# Designing a nanobody against a Cache domain-containing protein

The target is a Cache domain-containing protein: MSSDANQLADGIAVVDAFFDGVFAPLEAWMPELERDLRAAQRPLTGPALAELTRAGAFGVLDAGERPLYGAGFCGSAAVVGEGNPLAWWQGADRHLLASSTFGPGQAVIDLARLEWFRVPKQTGEPHIAGPFVDYLCSNEITLTSAIPVVVDGEFWGVACADVLVAGIEESLLPSIRGIAGAALVNAHGRVVVSTDPDRETGDRMRGVGADDSEPGDDALLVVRSARYPFALVAPK

The starting nanobody, numbered sequentially along its chain: QVQLVETGGGLVQPGGSLRLSCTASGFIFRLHRMTWYRQAPGKQRELVAVITAFAGKTNYTDSVRGRFTISRDNTKNMVYLQMNSLKPEDTAVYYCNVGNSGSWGQGTQVTVSS

Structure prediction before any mutation:
């Protein structure tokens, strides 16, 4: 492997370790979350869901070596009958988000359509969505890691944690700063971080994402994570 | 560092059975999809079976459907391939893998001959 390819592989190991640190506390929460949901009298109201999940979500926020920006649980119709199905705490003060209202004018968002809920429901598998640059009420750019909660074959919702792109950048840049034009991309070819001053988070690089049907570019080195849906790319 | 160790291969007559095992380490096993691939001499690796991380959903290449069964034990970090009604065409080195693709073990040889 070339010297740049070796450095990109080192960078991928950093990305893998980063997301291991995000998913581990979520995974550790799952047995307690499932037990508490089974014991609860369903359907829950939004406030009851928030009360039931708060301690576990705070446990997730407390657990990692890097601060998570937010954590919580979004219940399906099997768990929450009416009201807000999202129990979410974010920010340094860990405020509960008024989850039925996002952005200016407090518009109601259909949570079932959001990627971090929809995809784990469809696949039954963990998922990482983002970067979210245009559609959240937060001033921060985040990636959302989600684990589906499936009990007795029924989808009950997703347990989620957010990280800031700035945190990923801080962890990754030491491995790639010497490589001009390097970028971390998600499965769709969206840039998460880059050493190129002309590339911003959210920009699309065609033909490099794992789910991108477009042909690859022979002028690029592409080193993919085997475990998470990311790749590091750089000019050859 | 991801490590995958395949065992359970051997020589078996047509119509026989074998159970392959894969021990996985270096990652959070429960969170990742696991696959079996095989590679016959002079051919490219081909997918044999997949099992998802959480729902345990399985899928198989057409040539083994109904004869092979993939399973996993998340407490032991192991994935298995039960191979029944073996045919000479199943002769190959069998590999387990994690996620989309990447790290490979040494594999385990399965030989089906009369």
């Amino acid at each position: 492997m070339s010297s740049d390819a070796n450095q990109l592989a080192d960078g991928i190991a950093v990305v893998d370790a980063f997301f291991d640190g995000v998913f581990a506390p979520l995974e550790a929460w799952m047995p307690e979350l499932e037990r508490d949901l089974r014991a609860a009298q369903r359907p829950l109201t939004g406030p009851a869901l928030a009360e039931l999940t708060r301690a576990g979500a705070f446990g997730v926020l407390d657990a990692g070596e890097r601060p998570l920006y937010g954590a919580g649980f979004c219940g399906s119709a099997a768990v929450v009958g009416e009201g807000n199905p999202l129990a979410w705490w974010q920010g340094a003060d860990r405020h509960l988000l008024a989850s039925s209202t996002f952005g200016p004018g407090q518009a109601v968002i259909d949570l079932a359509r959001l990627e971090w809920f929809r995809v784990p429901k469809q696949t039954g598998e963990p998922h990482i969505a983002g970067p979210f640059v245009d559609y959240l009420c937060s001033n921060e750019i985040t990636l959302t890691s989600a684990i589906p909660v499936v009990v007795d074959g029924e989808f009950w919702g997703v347990a989620c944690a957010d990280v800031l792109v700035a945190g990923i950048e801080e962890s990754l840049l030491p491995s790639i700063r010497g490589i001009a034009g390097a970028a971390l991309v998600n499965a769709h070819g969206r840039v998460v971080v880059s050493t190129d001053p002309d590339r911003e988070t959210g920009d699309r690089m065609r033909g490099v994402g794992a789910d991108d049907s477009e042909p690859g570019d022979d002028a690029l080195l592409v080193v993919r994570s085997a475990r998470y849906p990311f790749a590091l790319v750089a000019p050859k | 560092q991801v490590q995958l160790v395949e065992t359970g291969g051997g020589l078996v007559q047509p119509g026989g059975s074998l159970r392959l095992s894969c021990t996985a380490s270096g990652f959070i096993f429960r969170l990742h999809r696991m696959t079996w691939y095989r590679q016959a001499p002079g051919k490219q690796r081909e997918l044999v079976a997949v099992i998802t991380a959480f729902a345990g959903k399985t899928n198989y290449t057409d040539s083994v459907r109904g004869r092979f069964t993939i399973s996993r034990d998340n407490t032991k970090n192991m994935v298995y391939l039960q191979m029944n009604s073996l045919k000479p065409e199943d002769t190959a080195v069998y590999y387990c893998n994690v996620g989309n693709s990447g790290s490979w073990g040494q594999g385990t040889q399965v030989t089906v001959s009369s």

All structures here are computed, so read every binding effect as a prediction, not a measurement.

## H32Y

If H32Y goes into the binder, is the complex more or less stable? Less stable, by prediction. The swap replaces a CDR1 histidine with a larger phenol ring. Neither version has a reliable placement on the target, so contacts cannot explain the loss.

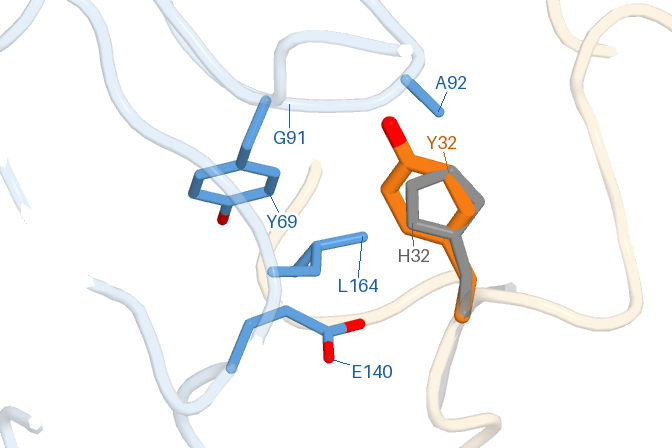
H32Y near target Y69 and E140, with the old binder overlaid on the new pose, the old side chain gray, the new one orange and target residues blue. Only one of the repeated predictions is pictured each time, with dashes for its possible hydrogen bonds; some don't hold up in repeat predictions, and the text doesn't count them.

## H32Y+F54V+N100Q

Does H32Y+F54V+N100Q bind less well than the starting design, or better? It is predicted to bind less well. Alongside the tyrosine, CDR2 loses an aromatic ring and a CDR3 amide grows longer. The binding geometry remains uncertain, and no single swap can take the blame.

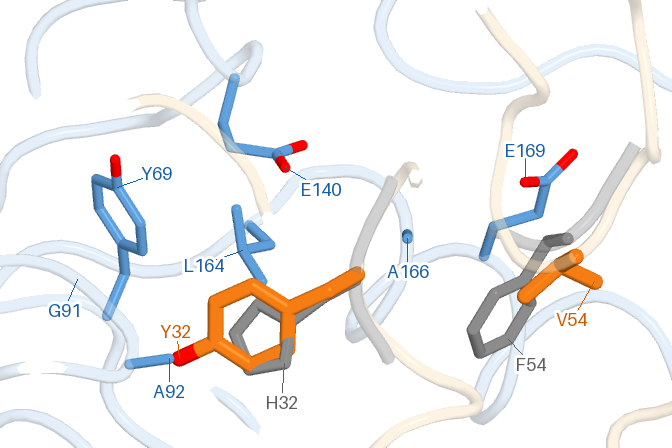
H32Y+F54V near target Y69, E140 and L164, with the old binder overlaid on the new pose.

## F27Y+R30K+G99L

Which binds more tightly, F27Y+R30K+G99L or the starting design? The starting design, according to the prediction. CDR1 gains a hydroxyl and trades one positive side chain for another, while leucine replaces a flexible CDR3 glycine. There are no trustworthy contacts to show why this hurts.

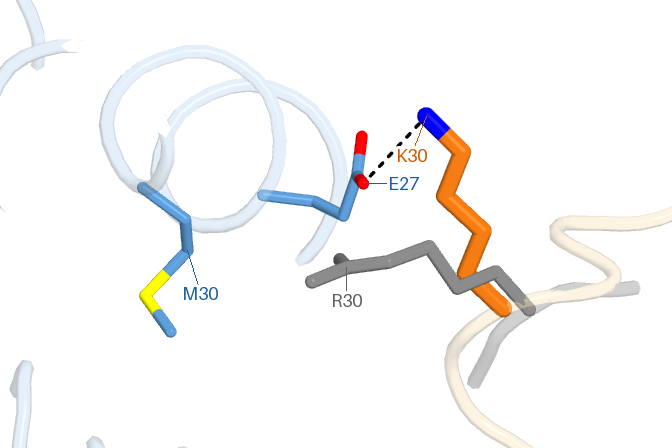
R30K with target E27 and M30.

## L31E+A53L+S101D

What does L31E+A53L+S101D do to the bound state? The modelled bound state is destabilised, so the starting design stays. This candidate adds negative charges to CDR1 and CDR3 and hydrophobic bulk to CDR2. Its placement is also unresolved, leaving the cause open.

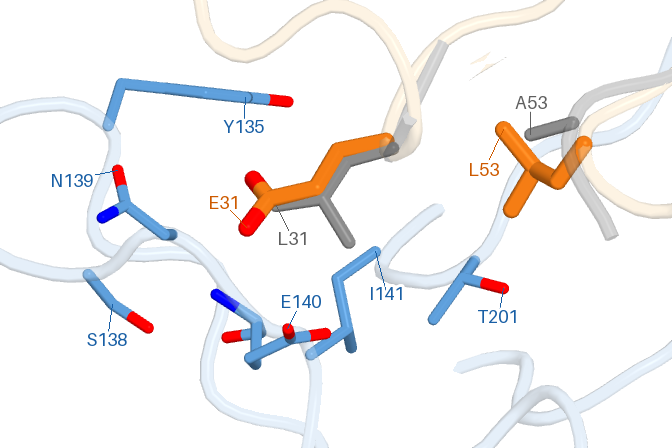
L31E+A53L near target Y135, E140 and I141, with the old binder overlaid on the new pose.

## L31I

Is the L31I candidate a weaker or stronger partner for the target? Far stronger, the prediction says, and it becomes the best design so far.

The binder now has a well-defined placement, with I31 in CDR1 resting against target F23 and E27, both in a helix. Isoleucine matches leucine in size but branches closer to the backbone, so it may shape the loop differently while still suiting the nonpolar ring of F23. That advantage could depend on the surrounding sequence.

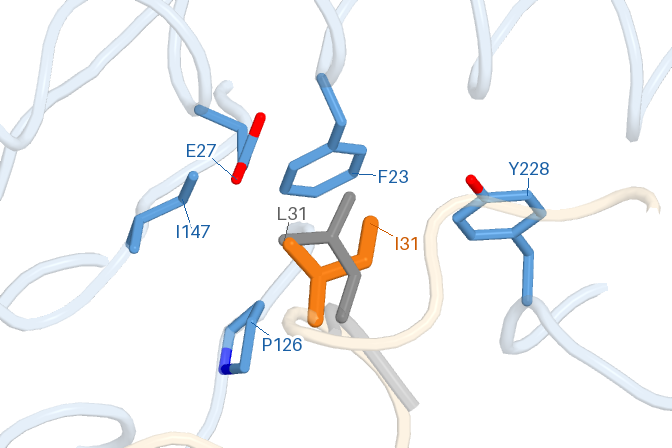
L31I with target F23, E27, P126 and I147.

## F27D+R33N

With F27D+R33N added, is the complex more or less stable? Far less stable, as modelled.

Both swaps lie in CDR1. Beforehand, binder F27 lies against target R227, and binder R33 against target E125; afterwards, no dependable arrangement emerges. Aspartate could in principle pair with arginine, but it lacks a ring's broad surface, while asparagine gives up the charge that complements E125. Either loss may matter.

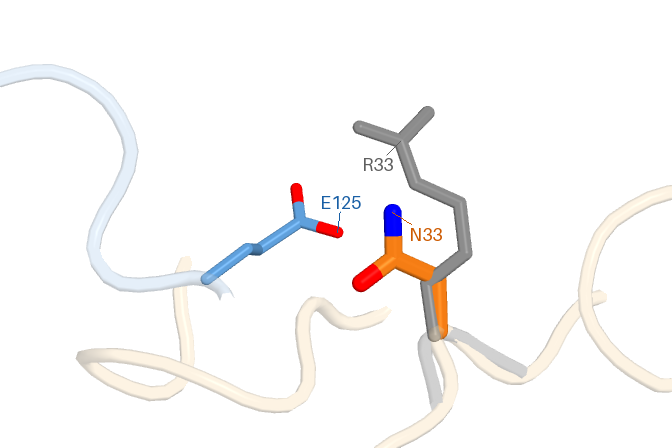
R33N near target E125, with the candidate overlaid on the earlier pose.

## R33L+T52N

Does R33L+T52N bind less well than the best design so far, or better? Its predicted binding is far poorer.

Binder R33 and its CDR2 neighbour T52 both touch target E125 before the swaps, and the candidate has no clear placement. Leucine offers a carboxylate no charge partner, and asparagine lacks threonine's branched shape. A poorer match to E125 is a plausible explanation.

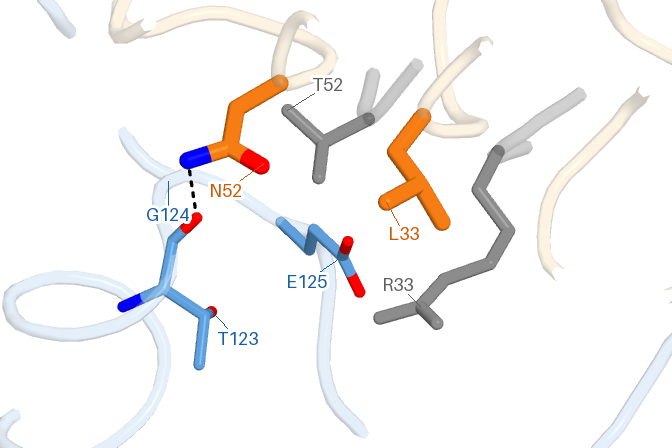
R33L+T52N with target T123, G124 and E125.

## I28W+R30Y+K57R

Compare I28W+R30Y+K57R with the best design so far: which holds the target more tightly? The best design so far, by a wide computed margin.

In that design, binder I28 nestles against target helix residues D20, F23, A24 and E27. Binder R30 forms a salt bridge with target E27 and a hydrogen bond to its backbone, while K57 in CDR2 hydrogen-bonds to the backbone of target Q122. The candidate cannot be placed reliably. Tryptophan may crowd the helix and tyrosine cannot keep the salt bridge, but the swaps' effects are not separable.

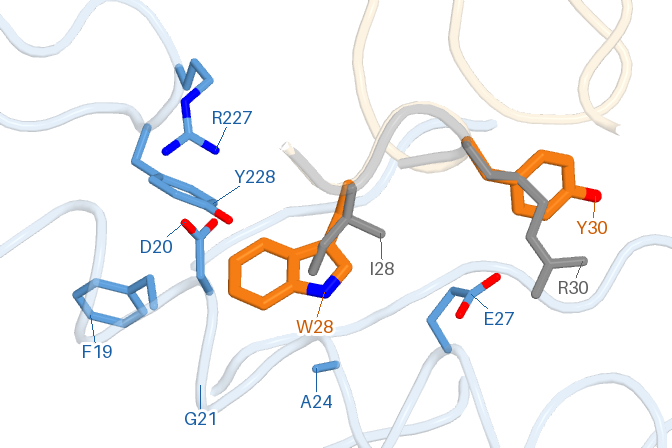
I28W+R30Y near target D20, A24 and E27, with the candidate overlaid on the earlier pose.

## I31L+F54A

How does I31L+F54A affect the bound state? It is predicted to be greatly destabilised.

Binder I31, which meets target F23 and E27, reverts to leucine. Binder F54, which covers the hydrophobic patch of target P126, I147 and P148, shrinks to a methyl side chain, and the defined placement disappears. Alanine may be too small for that patch, though the reversion alone would restore the poorly placed starting design.

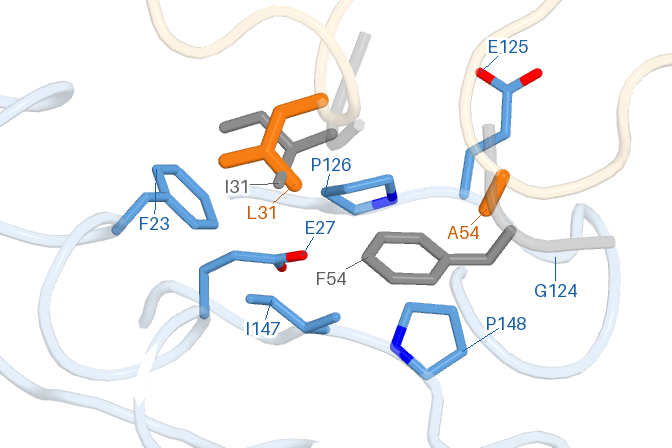
I31L+F54A with target F23, E27, P126, I147 and P148.

## T52I+F54V

Does T52I+F54V make a weaker or stronger partner? A stronger one, by prediction, and both swaps join I31 in the best design so far.

Where binder T52 touches target E125, I52 also reaches G124. Binder V54 keeps target P126 and P148, giving up I147 for V150. The patch apparently accepts a compact hydrophobic residue in place of a ring. Neither swap is isolated here, and the earlier loss with H32Y+F54V+N100Q shows that valine guarantees nothing.

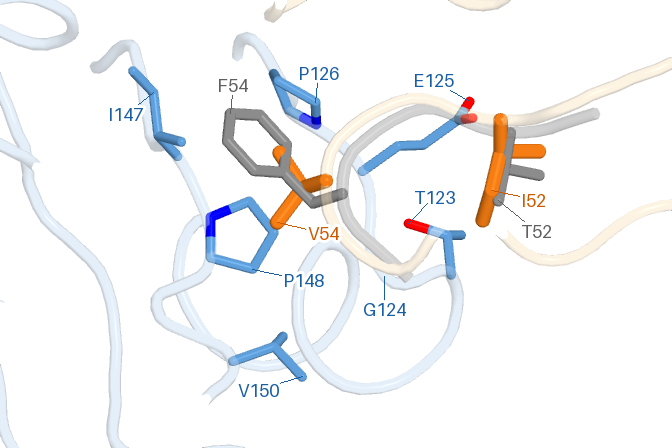
T52I+F54V with target G124, E125, P126, P148 and V150.

## R33W+I52V+A53V

If R33W+I52V+A53V goes in, does the complex gain or lose stability? It is expected to lose a great deal.

Before these swaps, binder R33 makes a salt bridge with target E125, binder I52 meets G124 and E125, and binder A53 just grazes the same target loop. After them, the binding geometry is uncertain. Tryptophan removes the charge pairing, and the valines may fit the loop poorly, one being smaller than its predecessor and the other bulkier.

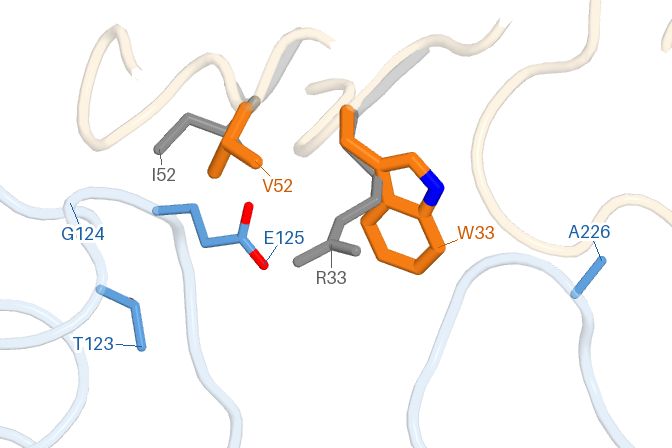
R33W+I52V near target G124, E125 and A226, with the candidate overlaid on the earlier pose.

## R30D+G99S

Does R30D+G99S bind less well than the best design so far, or better? Far less well, as computed.

In the best design so far, binder R30 leans on target E27 and forms a salt bridge with target E34, while binder G99 only brushes target A226. The candidate has no convincing placement. Aspartate would probably be repelled by those glutamates, although serine may also disturb CDR3.

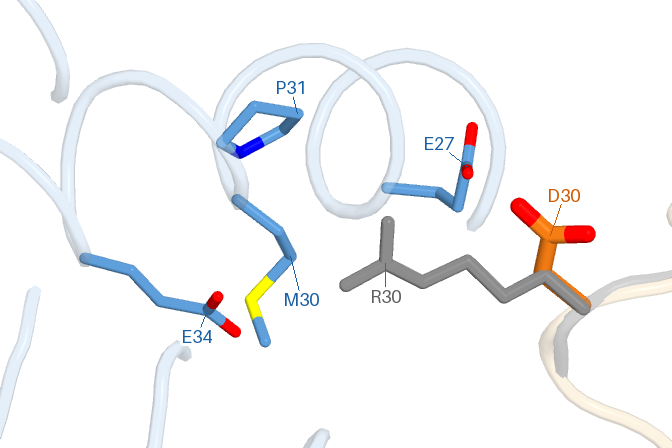
R30D near target E27 and E34, with the candidate overlaid on the earlier pose.

## I31L+I52T+G102P

Which binds more tightly, I31L+I52T+G102P or the best design so far? The candidate is predicted to, and all its swaps carry forward.

Binder L31 keeps isoleucine's contacts with target F23 and E27 and adds P126 and I147. Binder T52 lets go of target G124 but stays against E125, which binder A53 now presses against and engages through a backbone hydrogen bond. Binder V54 loses target V150.

In CDR3, P102 only skims target A226, as glycine does. Proline might stiffen the loop, but its contacts show no benefit, and its contribution is not isolated. Notice that leucine, far behind isoleucine in the starting sequence, fits well alongside V54 and P102.

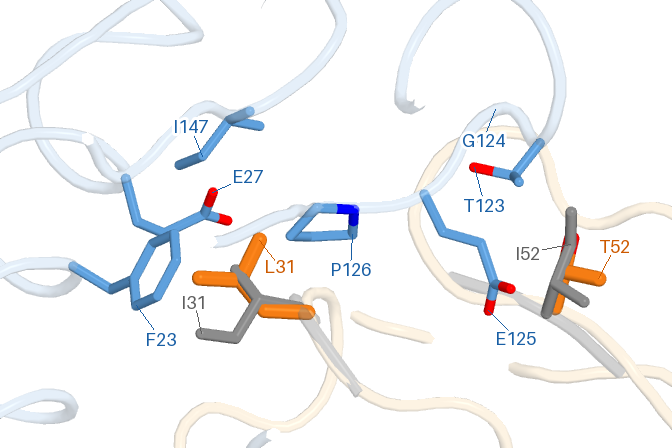
I31L+I52T with target F23, E27, E125, P126 and I147.

## L31P

How would you describe the effect of L31P on the bound state? The modelled state is strongly destabilised, so leucine stays.

Binder L31 spans target F23, E27, P126 and I147, whereas the proline candidate finds no settled placement. Proline has less reach, restricts the backbone and lacks an amide hydrogen, so it probably spoils the packing, the shape of CDR1, or both.

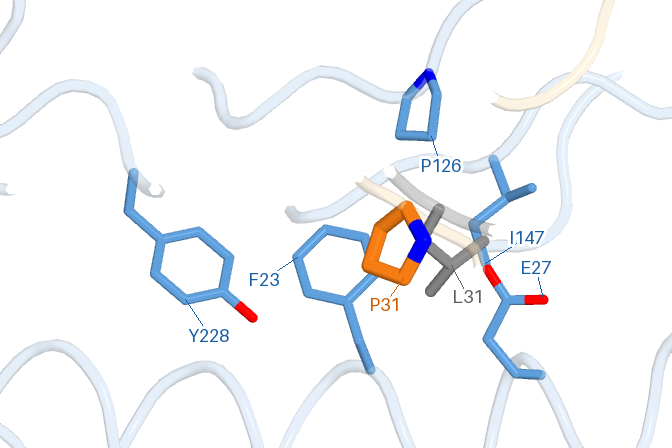
L31P with target F23, E27, P126 and I147.

## What the target wants from a binder

The best design overall comes from I31L+I52T+G102P: QVQLVETGGGLVQPGGSLRLSCTASGFIFRLHRMTWYRQAPGKQRELVAVITAVAGKTNYTDSVRGRFTISRDNTKNMVYLQMNSLKPEDTAVYYCNVGNSPSWGQGTQVTVSS

After the reversions, it differs from the start only by F54V+G102P, yet it is predicted to bind far better, with a confidently modelled interface.

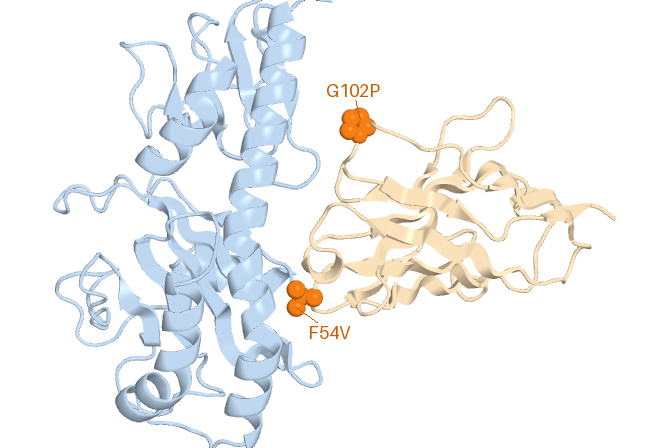
The whole final complex, with the target pale blue, the binder pale orange and the side chains changed by F54V+G102P as orange spheres.

The predictions favor aliphatic side chains at binder positions 28 and 31, against the target helix around F23, and a hydrophobic residue such as valine at 54, against target P126 and P148. Whether leucine or isoleucine suits 31 seems to depend on context.

They also favor arginines at binder positions 30 and 33, paired with target E27 and E125. Compact CDR2 residues follow the target loop: T52 and A53 meet E125, and A55 makes a backbone-to-backbone hydrogen bond with G124.

Binder F27, H32 and V98 gather around target R227, with H32 hydrogen-bonding to it and touching target Y228, while binder N100 pairs its backbone with that of target A226. These contacts look worth keeping, as does binder P102, though their individual value is uncertain.

The predictions argue against proline at 31 and, in the starting sequence, tyrosine at 32. With less certainty, because the swaps come in groups, they discourage removing either arginine, or placing aspartate at 27, tryptophan at 28 or alanine at 54.